# Mutating a minibinder against a HAD hydrolase

The target is a family IA HAD hydrolase from Bacillota, or possibly one domain of it: MQNYKMVVFDCDGTLVDSAVMISMLYEGYRKMYPNRKPLPYEHFIPCYFQTDQENCVYLQIPPTDRERFEDICFHQHEKGIDNVKPFSGIDELLIELRTRGYALGIATSRSYDAFYELKNQLTREAFDSFSCIGVKDVVAHTKPAPDVLLYIMRQSGLLPEQLLFVGDSMNDALCAKAAGVAFVWAKWGRITEESLPCRYAVETPQELLTIL

The starting design is a 75-residue minibinder: MLRVFRMLKKMGPSVEQLEEAIEITEEAIEAVEEMYEEAGNKDEDLKELIHDLNDLRMALKIVREIQELKDEEAQ

The predicted pose of the binder on its target:
């Protein structure tokens, strides 16, 4: 029997359905470059997994246009953040895990500013349930580097085998591997057909309870 | 709370100042929680105040970690 003490979650694509970012890039690109050949929606799916700079290279955004393009994405992102919702069953899962005595953590590539928006995306009870918060600001290197999980271990005093990391991306899986932490693939948030290396894979938030 | 977080990050208080602020905030949370219980666990203004104090505690803890990282880089 595994003796996990803390369940750590990624935010985007795991707790909240933030795939709206893809539509923001799709619409912003069309708006900024109406005379370029239209690109299909699926062309923008890889951007969900990339940095803003990588996306500018990928989308062939000239350096002189990048500030304006980022502004369009930021404006669309702000509207998208207001419409970002938790995946079905997330609030209930978080409450149930706390009732069972698990500590909860966050391991996200969001800055604190973007993380704090989660307050408006979850119930207050669910938001307050997280005791260890690993955001971009508190680490030198974001996922796939292990830094954010190492930070959580340091703050909680827990060993790697006592943590379970739930995420939806290759960066999450690689972060967990580098930290020696068991990885759960949260398939409910997947937007591609690619499989992730994982200790466990679950189709719904409720299914997570069956492995604990 | 974002404005408070940004101000604290810009000020760069010492880890010791942040630890003291966290302790004071935790004492305030306990006191307001007692007031909330005495009011029958129904007062929405006290409930919101408890939430705001918890948010402040979180922001202070994050700024402390940022400052600790800066202190380590300077060594």
């Amino acid at each position: 029997m595994q003796n996990y003490k803390m369940v750590v979650f990624d935010c985007d694509g795991t707790l909240v359905d933030s795939a709206v970012m893809i539509s923001m890039l799709y619409e912003g690109y069309r708006k900024m470059y109406p005379n370029r050949k239209p690109l299909p929606y699926e062309h923008f799916i890889p951007c969900y997994f990339q940095t803003d700079q990588e996306n500018c290279v990928y989308l062939q955004i000239p350096p002189t246009d990048r500030e304006r393009f980022e502004d369009i994405c930021f404006h669309q992102h702000e509207k998208g953040i207001d419409n970002v919702k938790p995946f079905s069953g997330i609030d209930e899962l978080l409450i149930e895990l706390r009732t069972r005595g698990y500590a909860l953590g966050i391991a996200t590539s969001r800055s604190y500013d973007a993380f704090y928006e989660l307050k408006n995306q979850l119930t207050r009870e669910a938001f307050d349930s997280f005791s260890c918060i690993g955001v971009k600001d508190v680490v030198a290197h974001t996922k796939p580097a292990p830094d954010v999980l190492l930070y959580i271990m340091r703050q909680s005093g827990l060993l790697p085998e006592q943590l379970l990391f739930v995420g939806d991306s290759m960066n999450d899986a690689l972060c967990a591997k580098a930290a020696g932490v068991a990885f759960v693939w949260a398939k409910w948030g997947r937007i591609t057909e690619e499989s992730l290396p994982c200790r466990y894979a679950v189709e719904t938030p409720q299914e997570l309870l069956t492995i604990l | 709370m974002l404005r408070v977080f940004r101000m604290l990050k810009k000020m760069g208080p010492s880890v010791e100042q942040l630890e003291e602020a966290i302790e004071i905030t935790e004492e305030a949370i306990e006191a307001v929680e007692e007031m909330y219980e005495e009011a029958g666990n129904k007062d929405e203004d006290l409930k919101e105040l408890i939430h705001d104090l918890n948010d402040l505690r979180m922001a202070l803890k994050i700024v402390r970690e940022i400052q600790e990282l800066k202190d380590e880089e300077a060594q």

The site is largely helical. The target presents aromatic side chains (Y112, F115, Y116, F127, Y151), aliphatic ones (I133, V135, V138) and charged or polar ones (D113, K119, R124, D128, D137, Q155). The binder meets them mainly with helices 1 and 3. Below, residues numbered above 100 belong to the target, and all others to the binder.

All structures here are models, and every effect on binding is predicted from them, not measured. Each variant is compared with the working design, the best one so far.

## D55I and L69T

D55I with L69T, both in helix 3, is disfavored by the calculation. D55 hydrogen-bonds to Y116 and forms salt bridges with K119 and R124, while L69 only grazes the stretch from D137 to V139. Isoleucine cannot make those polar bonds, a plausible cost, but the variant has no reliable pose and the two mutations cannot be separated.

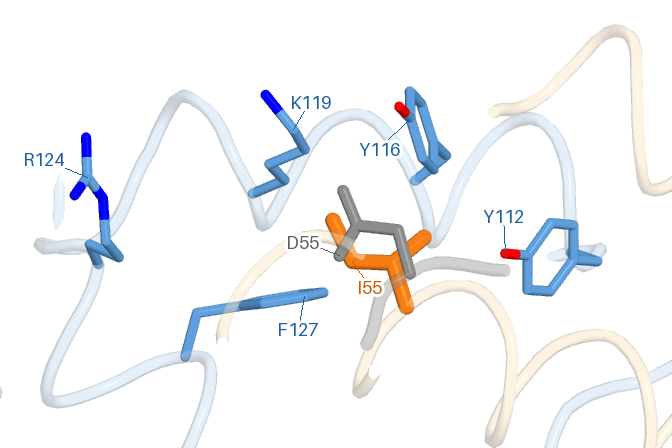
D55I near target Y116, K119 and R124, with the old side chain gray, the new one orange and target residues blue. Dashes in these pictures mark polar contacts in a single prediction; the description keeps to bonds found in a majority of the models.

## R64K and L69D

This pair ranks lower. R64 lies lightly against Q155, and L69D puts a carboxylate near the acidic D137 and nonpolar V138 and V139. That may be a poor match, though the model cannot place this binder with confidence.

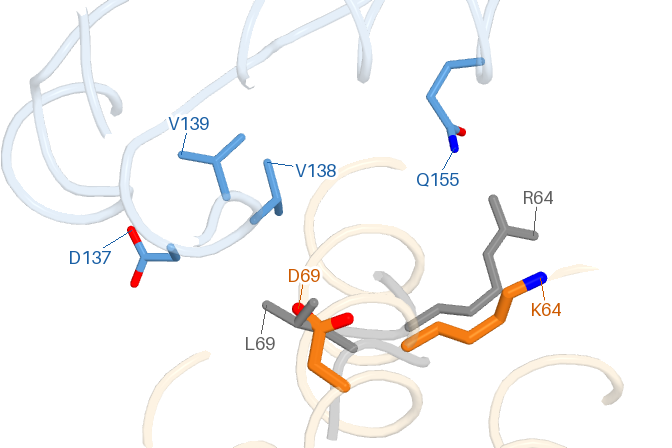
R64K and L69D with target D137, V138, V139 and Q155.

## F5Y

F5Y, in helix 1, leaves the ranking about level. Either ring rests against Y112, so the added hydroxyl brings no evident gain. Elsewhere, R124 loses its backbone hydrogen bond with H51 and its salt bridge with D55. The working design keeps F5.

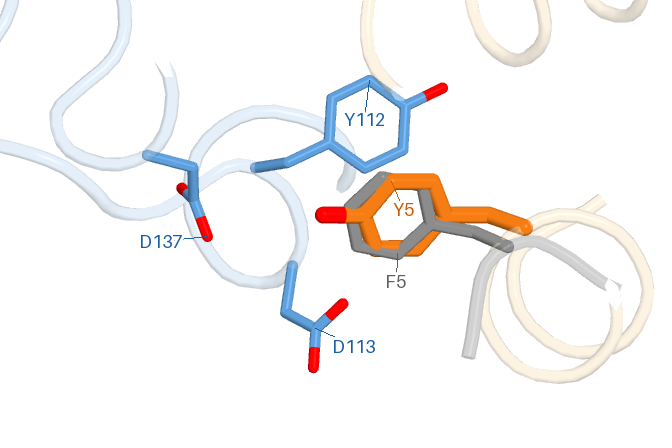
F5Y beside target Y112, D113 and D137.

## L2W

The calculation disfavors L2W. Leucine, near the start of helix 1, nestles against Y112, D113 and Y116. Tryptophan yields no dependable pose, perhaps because its indole is too bulky for that space.

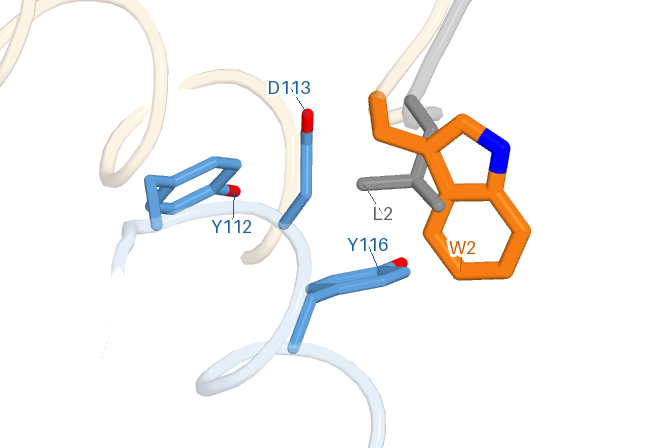
L2W with target Y112, D113 and Y116.

## F5L and E65N

Together, F5L and E65N rank far lower. F5 had covered Y112, while E65, in helix 3, lay against V138 and Y151 and hydrogen-bonded to Q155. Leucine gives up the aromatic ring, and asparagine is shorter and uncharged. The new arrangement is too uncertain to show which change matters.

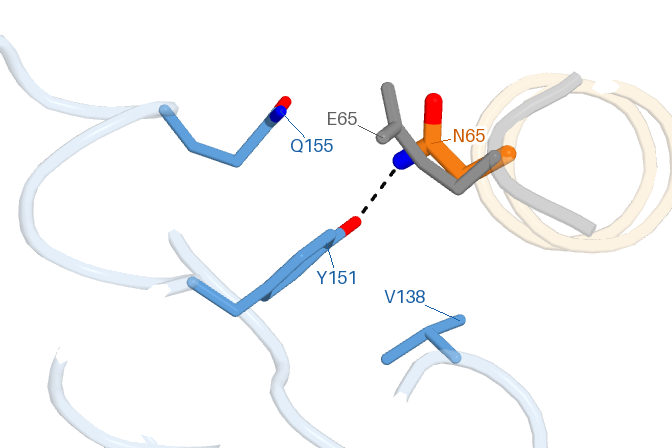
E65N with target V138, Y151 and Q155.

## L2I and N54K

L2I with N54K ranks higher, and both are carried into the working design. Isoleucine keeps the contacts with D113 and Y116 but lets go of Y112. In helix 3, N54 had no consistent partner, whereas lysine just reaches R124 and D128. A positive charge near D128 may help, although R124 is also close and neither mutation is tested alone.

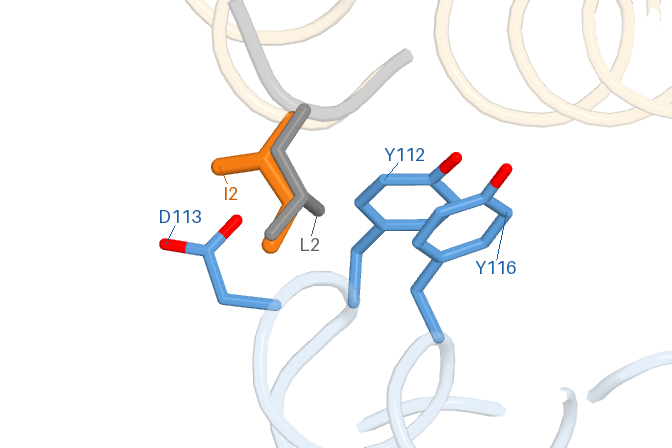
L2I against target Y112, D113 and Y116.

## H51W

H51W makes little difference to the ranking. Like histidine, tryptophan lies against R124 from helix 3, and this variant also shows a backbone hydrogen bond to it. A larger ring seems tolerated without being rewarded, so H51 stays.

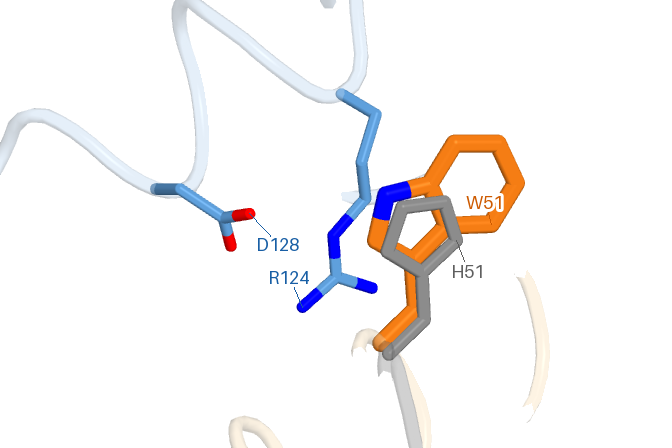
H51W near target R124 and D128.

## K54A and D55S

This combination is strongly disfavored and has no trustworthy pose. Alanine removes the light contact of K54 with R124 and D128, and serine cannot replace the salt bridges of D55 to K119 and R124. Both variants lacking D55 rank lower, which suggests that its charge matters, though each carries a second mutation.

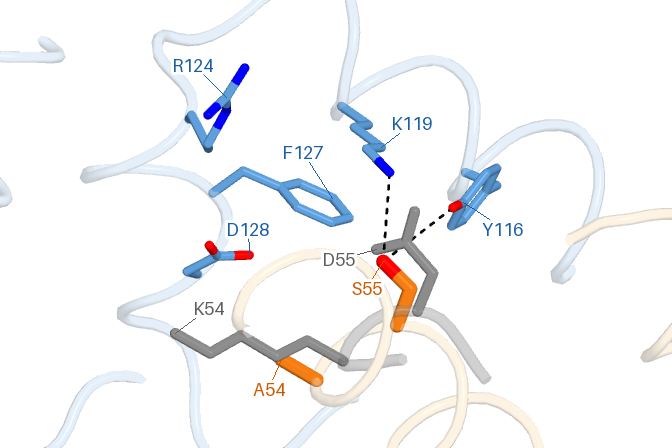
K54A and D55S with target Y116, K119, R124, F127 and D128.

## M58Q and I66V

The calculation favors M58Q with I66V, and both helix 3 mutations join the working design. Glutamine keeps methionine's contacts with F115 and F127 and adds I133, so a polar side chain of similar length can occupy this nonpolar patch. The smaller valine still meets D137. F5 now reaches D137 too, while L69 leaves V138. The gain may come from a small reseating of the binder, and it belongs to the pair.

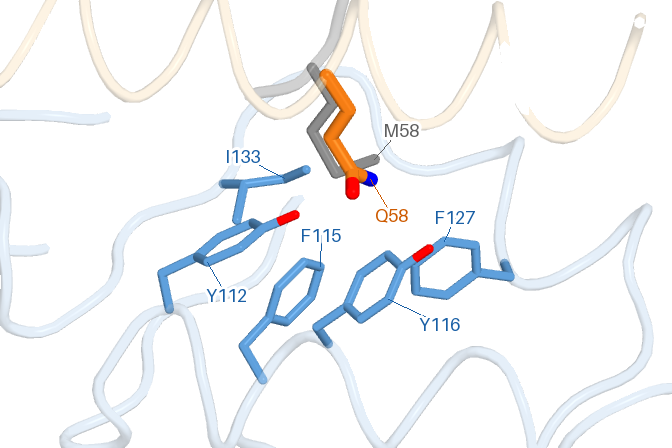
M58Q among target Y112, F115, Y116, F127 and I133.

## I62T

I62T, in helix 3, ranks lower. Threonine still touches Y112, but Q58 loses F115 and F127, even as H51 regains its backbone hydrogen bond to R124. The larger, nonpolar isoleucine probably helps seat this part of the helix on the aromatic patch.

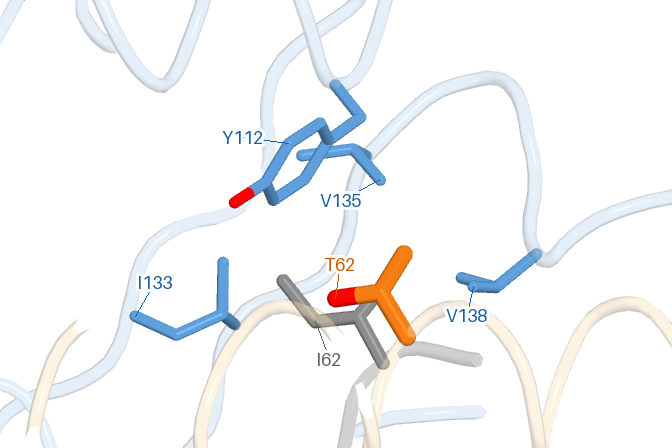
I62T with target Y112, I133, V135 and V138.

## K9A and H51K

With K9A and H51K, the design falls far lower in the ranking. Alanine removes the salt bridge from helix 1 to D137, and lysine replaces the ring against R124 with a like charge. Either could hurt, and no clear pose emerges to distinguish them.

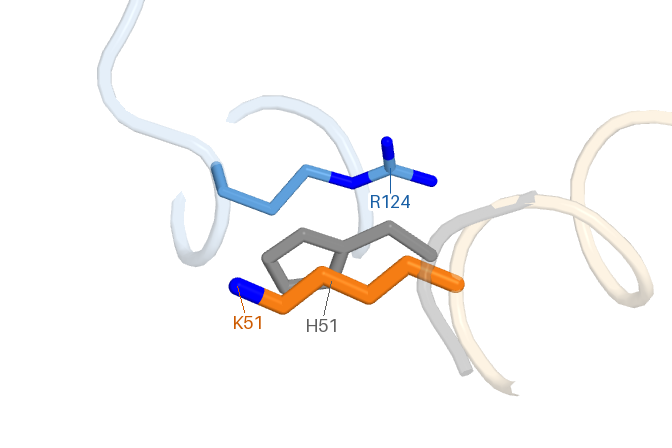
H51K beside target R124.

## A59V

A59V, in helix 3, is disfavored. Alanine only brushes Y112, whereas valine presses against it. Q58 also takes up with Y112, packing and hydrogen-bonding there, but loses F115. The extra bulk may disturb its neighbor's fit, a reminder that new contacts need not improve a design.

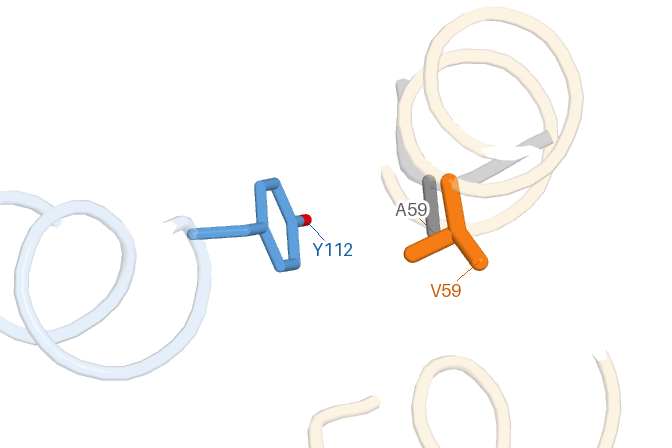
A59V next to target Y112.

## E65G

E65G ranks far higher and enters the working design. Glutamate lay against V138 and Y151, which glycine hardly touches. The gains appear elsewhere: R64 hydrogen-bonds to Q155, L69 settles on A140, and H51 recovers its backbone hydrogen bond to R124. Glycine usually destabilizes helices, but here removing the side chain may let helix 3 sit better against the target. Asparagine, tried earlier alongside F5L, would have left less room.

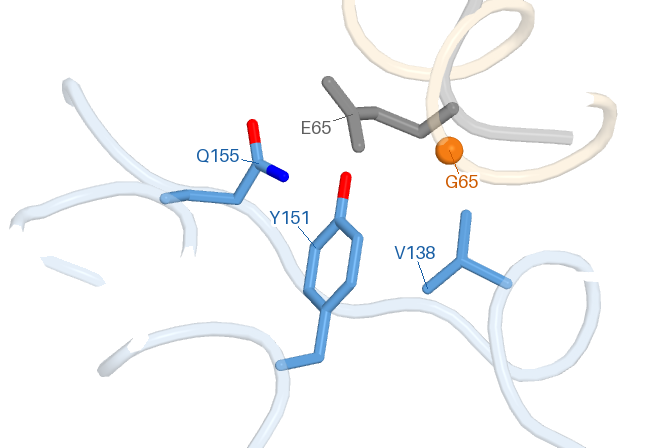
E65G with target V138, Y151 and Q155.

## I2V and R64K

The ranking is essentially unchanged by I2V with R64K, and neither is kept. Valine preserves the contacts with D113 and Y116. Lysine loses arginine's hydrogen bond to Q155, so that bond alone seems unlikely to explain the gain from E65G.

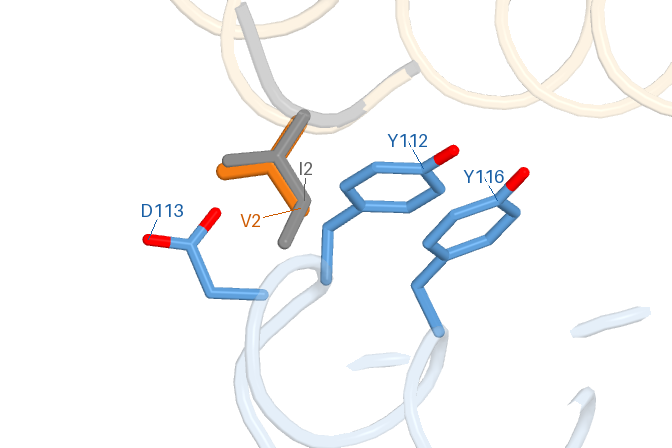
I2V with target Y112, D113 and Y116.

## K61R and E73M

K61R with E73M, both in helix 3, ranks about the same. Arginine skims Y151, as lysine did, and also S131. Methionine gives up glutamate's faint contact with A140. Both positions appear peripheral, and the working design stands.

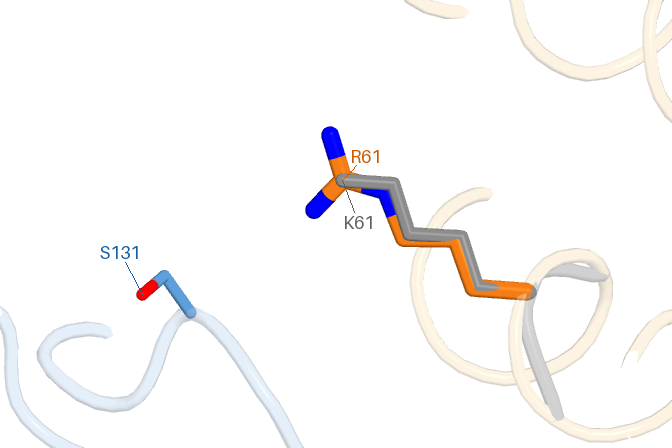
K61R near target S131.

## K54D and K61R

Pairing K54D with K61R lowers the ranking. R61 again makes only glancing contacts, while D54 brings a negative charge close to D128. R124 loses its hydrogen bond with H51 and its salt bridge with D55, and L69 leaves A140. Since K61R was tolerated in the previous variant, repulsion at position 54 is the likelier cause.

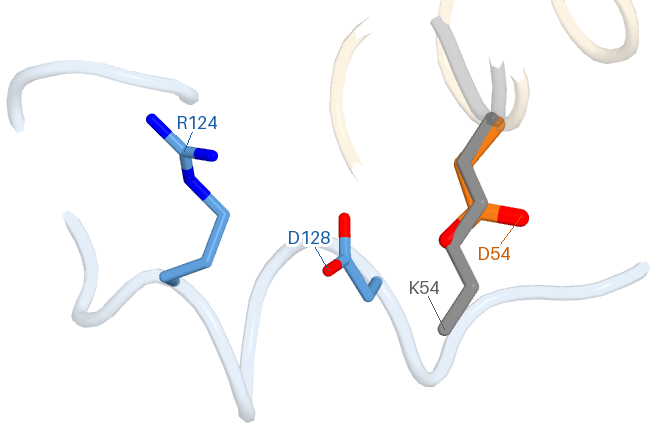
K54D with target R124 and D128.

## A59S and G65K

A59S with G65K is heavily disfavored by the calculation. Serine, like alanine, scarcely meets Y112. Lysine refills the space against V138 and Y151 and brings its charge near R154. The interface shifts: I2 gains Y112, E48 pairs with R124 and H51 bonds to D128, but M1 leaves Y116, F5 leaves D137 and H51 loses its bond to R124. Crowding and repulsion at position 65 would fit the earlier variants, though A59S may contribute.

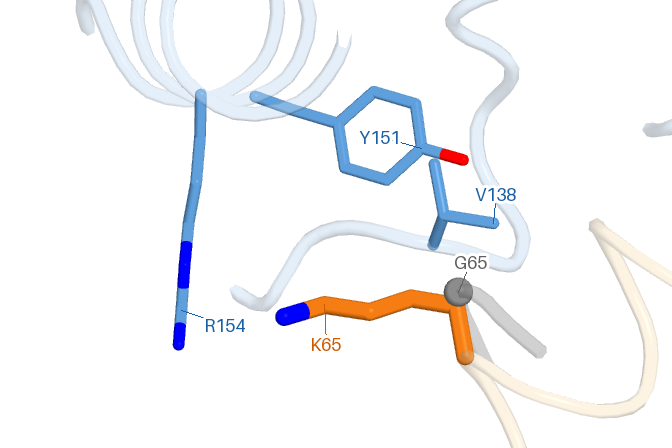
G65K with target V138, Y151 and R154.

## V66A

V66A ranks on a par with the working design. Valine rests on D137, while alanine only grazes D137 and V138. That packing apparently contributes little, and valine is retained.

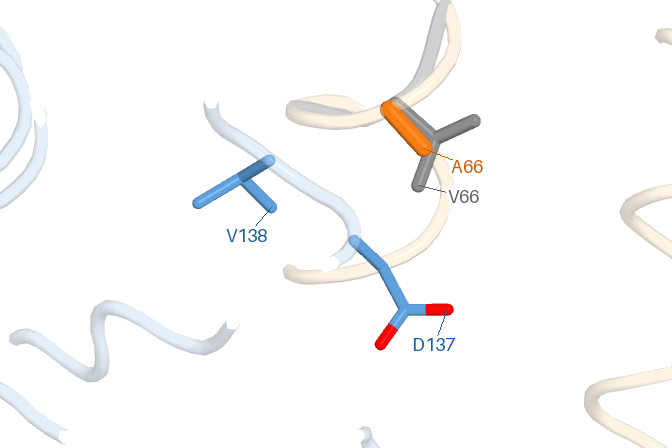
V66A beside target D137 and V138.

## The final design

The best design overall carries L2I, N54K, M58Q, E65G and I66V. It ranks far higher than the start, and its interface is predicted with confidence.

Its sequence is: MIRVFRMLKKMGPSVEQLEEAIEITEEAIEAVEEMYEEAGNKDEDLKELIHDLKDLRQALKIVRGVQELKDEEAQ

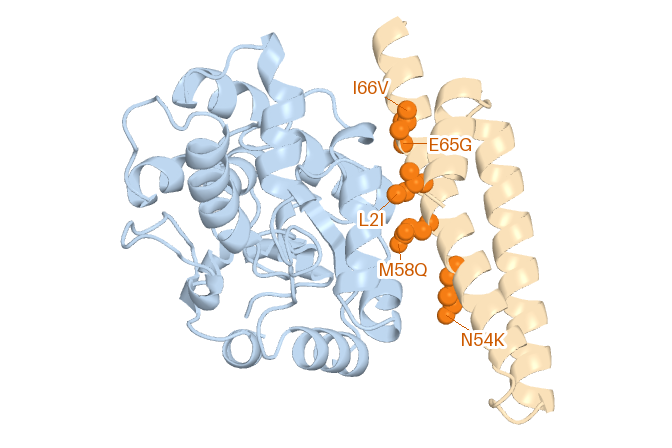
The final complex, with the target pale blue, the binder pale orange and side chains that differ from the start as orange spheres.

## What this target wants from a binder

On helix 1, the predictions favor a modest aliphatic side chain at position 2 against D113 and Y116, rather than tryptophan. They keep an aromatic ring at 5 against Y112, and basic residues at 6 and 9 facing D113 and D137, although R6 is never varied and K9 only in a pair.

On helix 3, they favor a ring at 51 against R124 and aspartate at 55, bonded to Y116, K119 and R124. Glutamine suits position 58, against F115, F127 and I133, supported by a small residue at 59 and isoleucine at 62. The clearest single gain comes from glycine at 65, opposite V138 and Y151. Beyond it, L69 covers V139 and A140, and R64 and E68 reach Q155, while positions 61, 64, 66 and 73 appear to allow some variation.

The predictions argue against added bulk at 59 or 65, a smaller polar residue at 62, and losing the charge at 55. On the evidence of paired mutations, they also discourage an acid at 54 near D128, or a base at 51 or 65 near R124 or R154.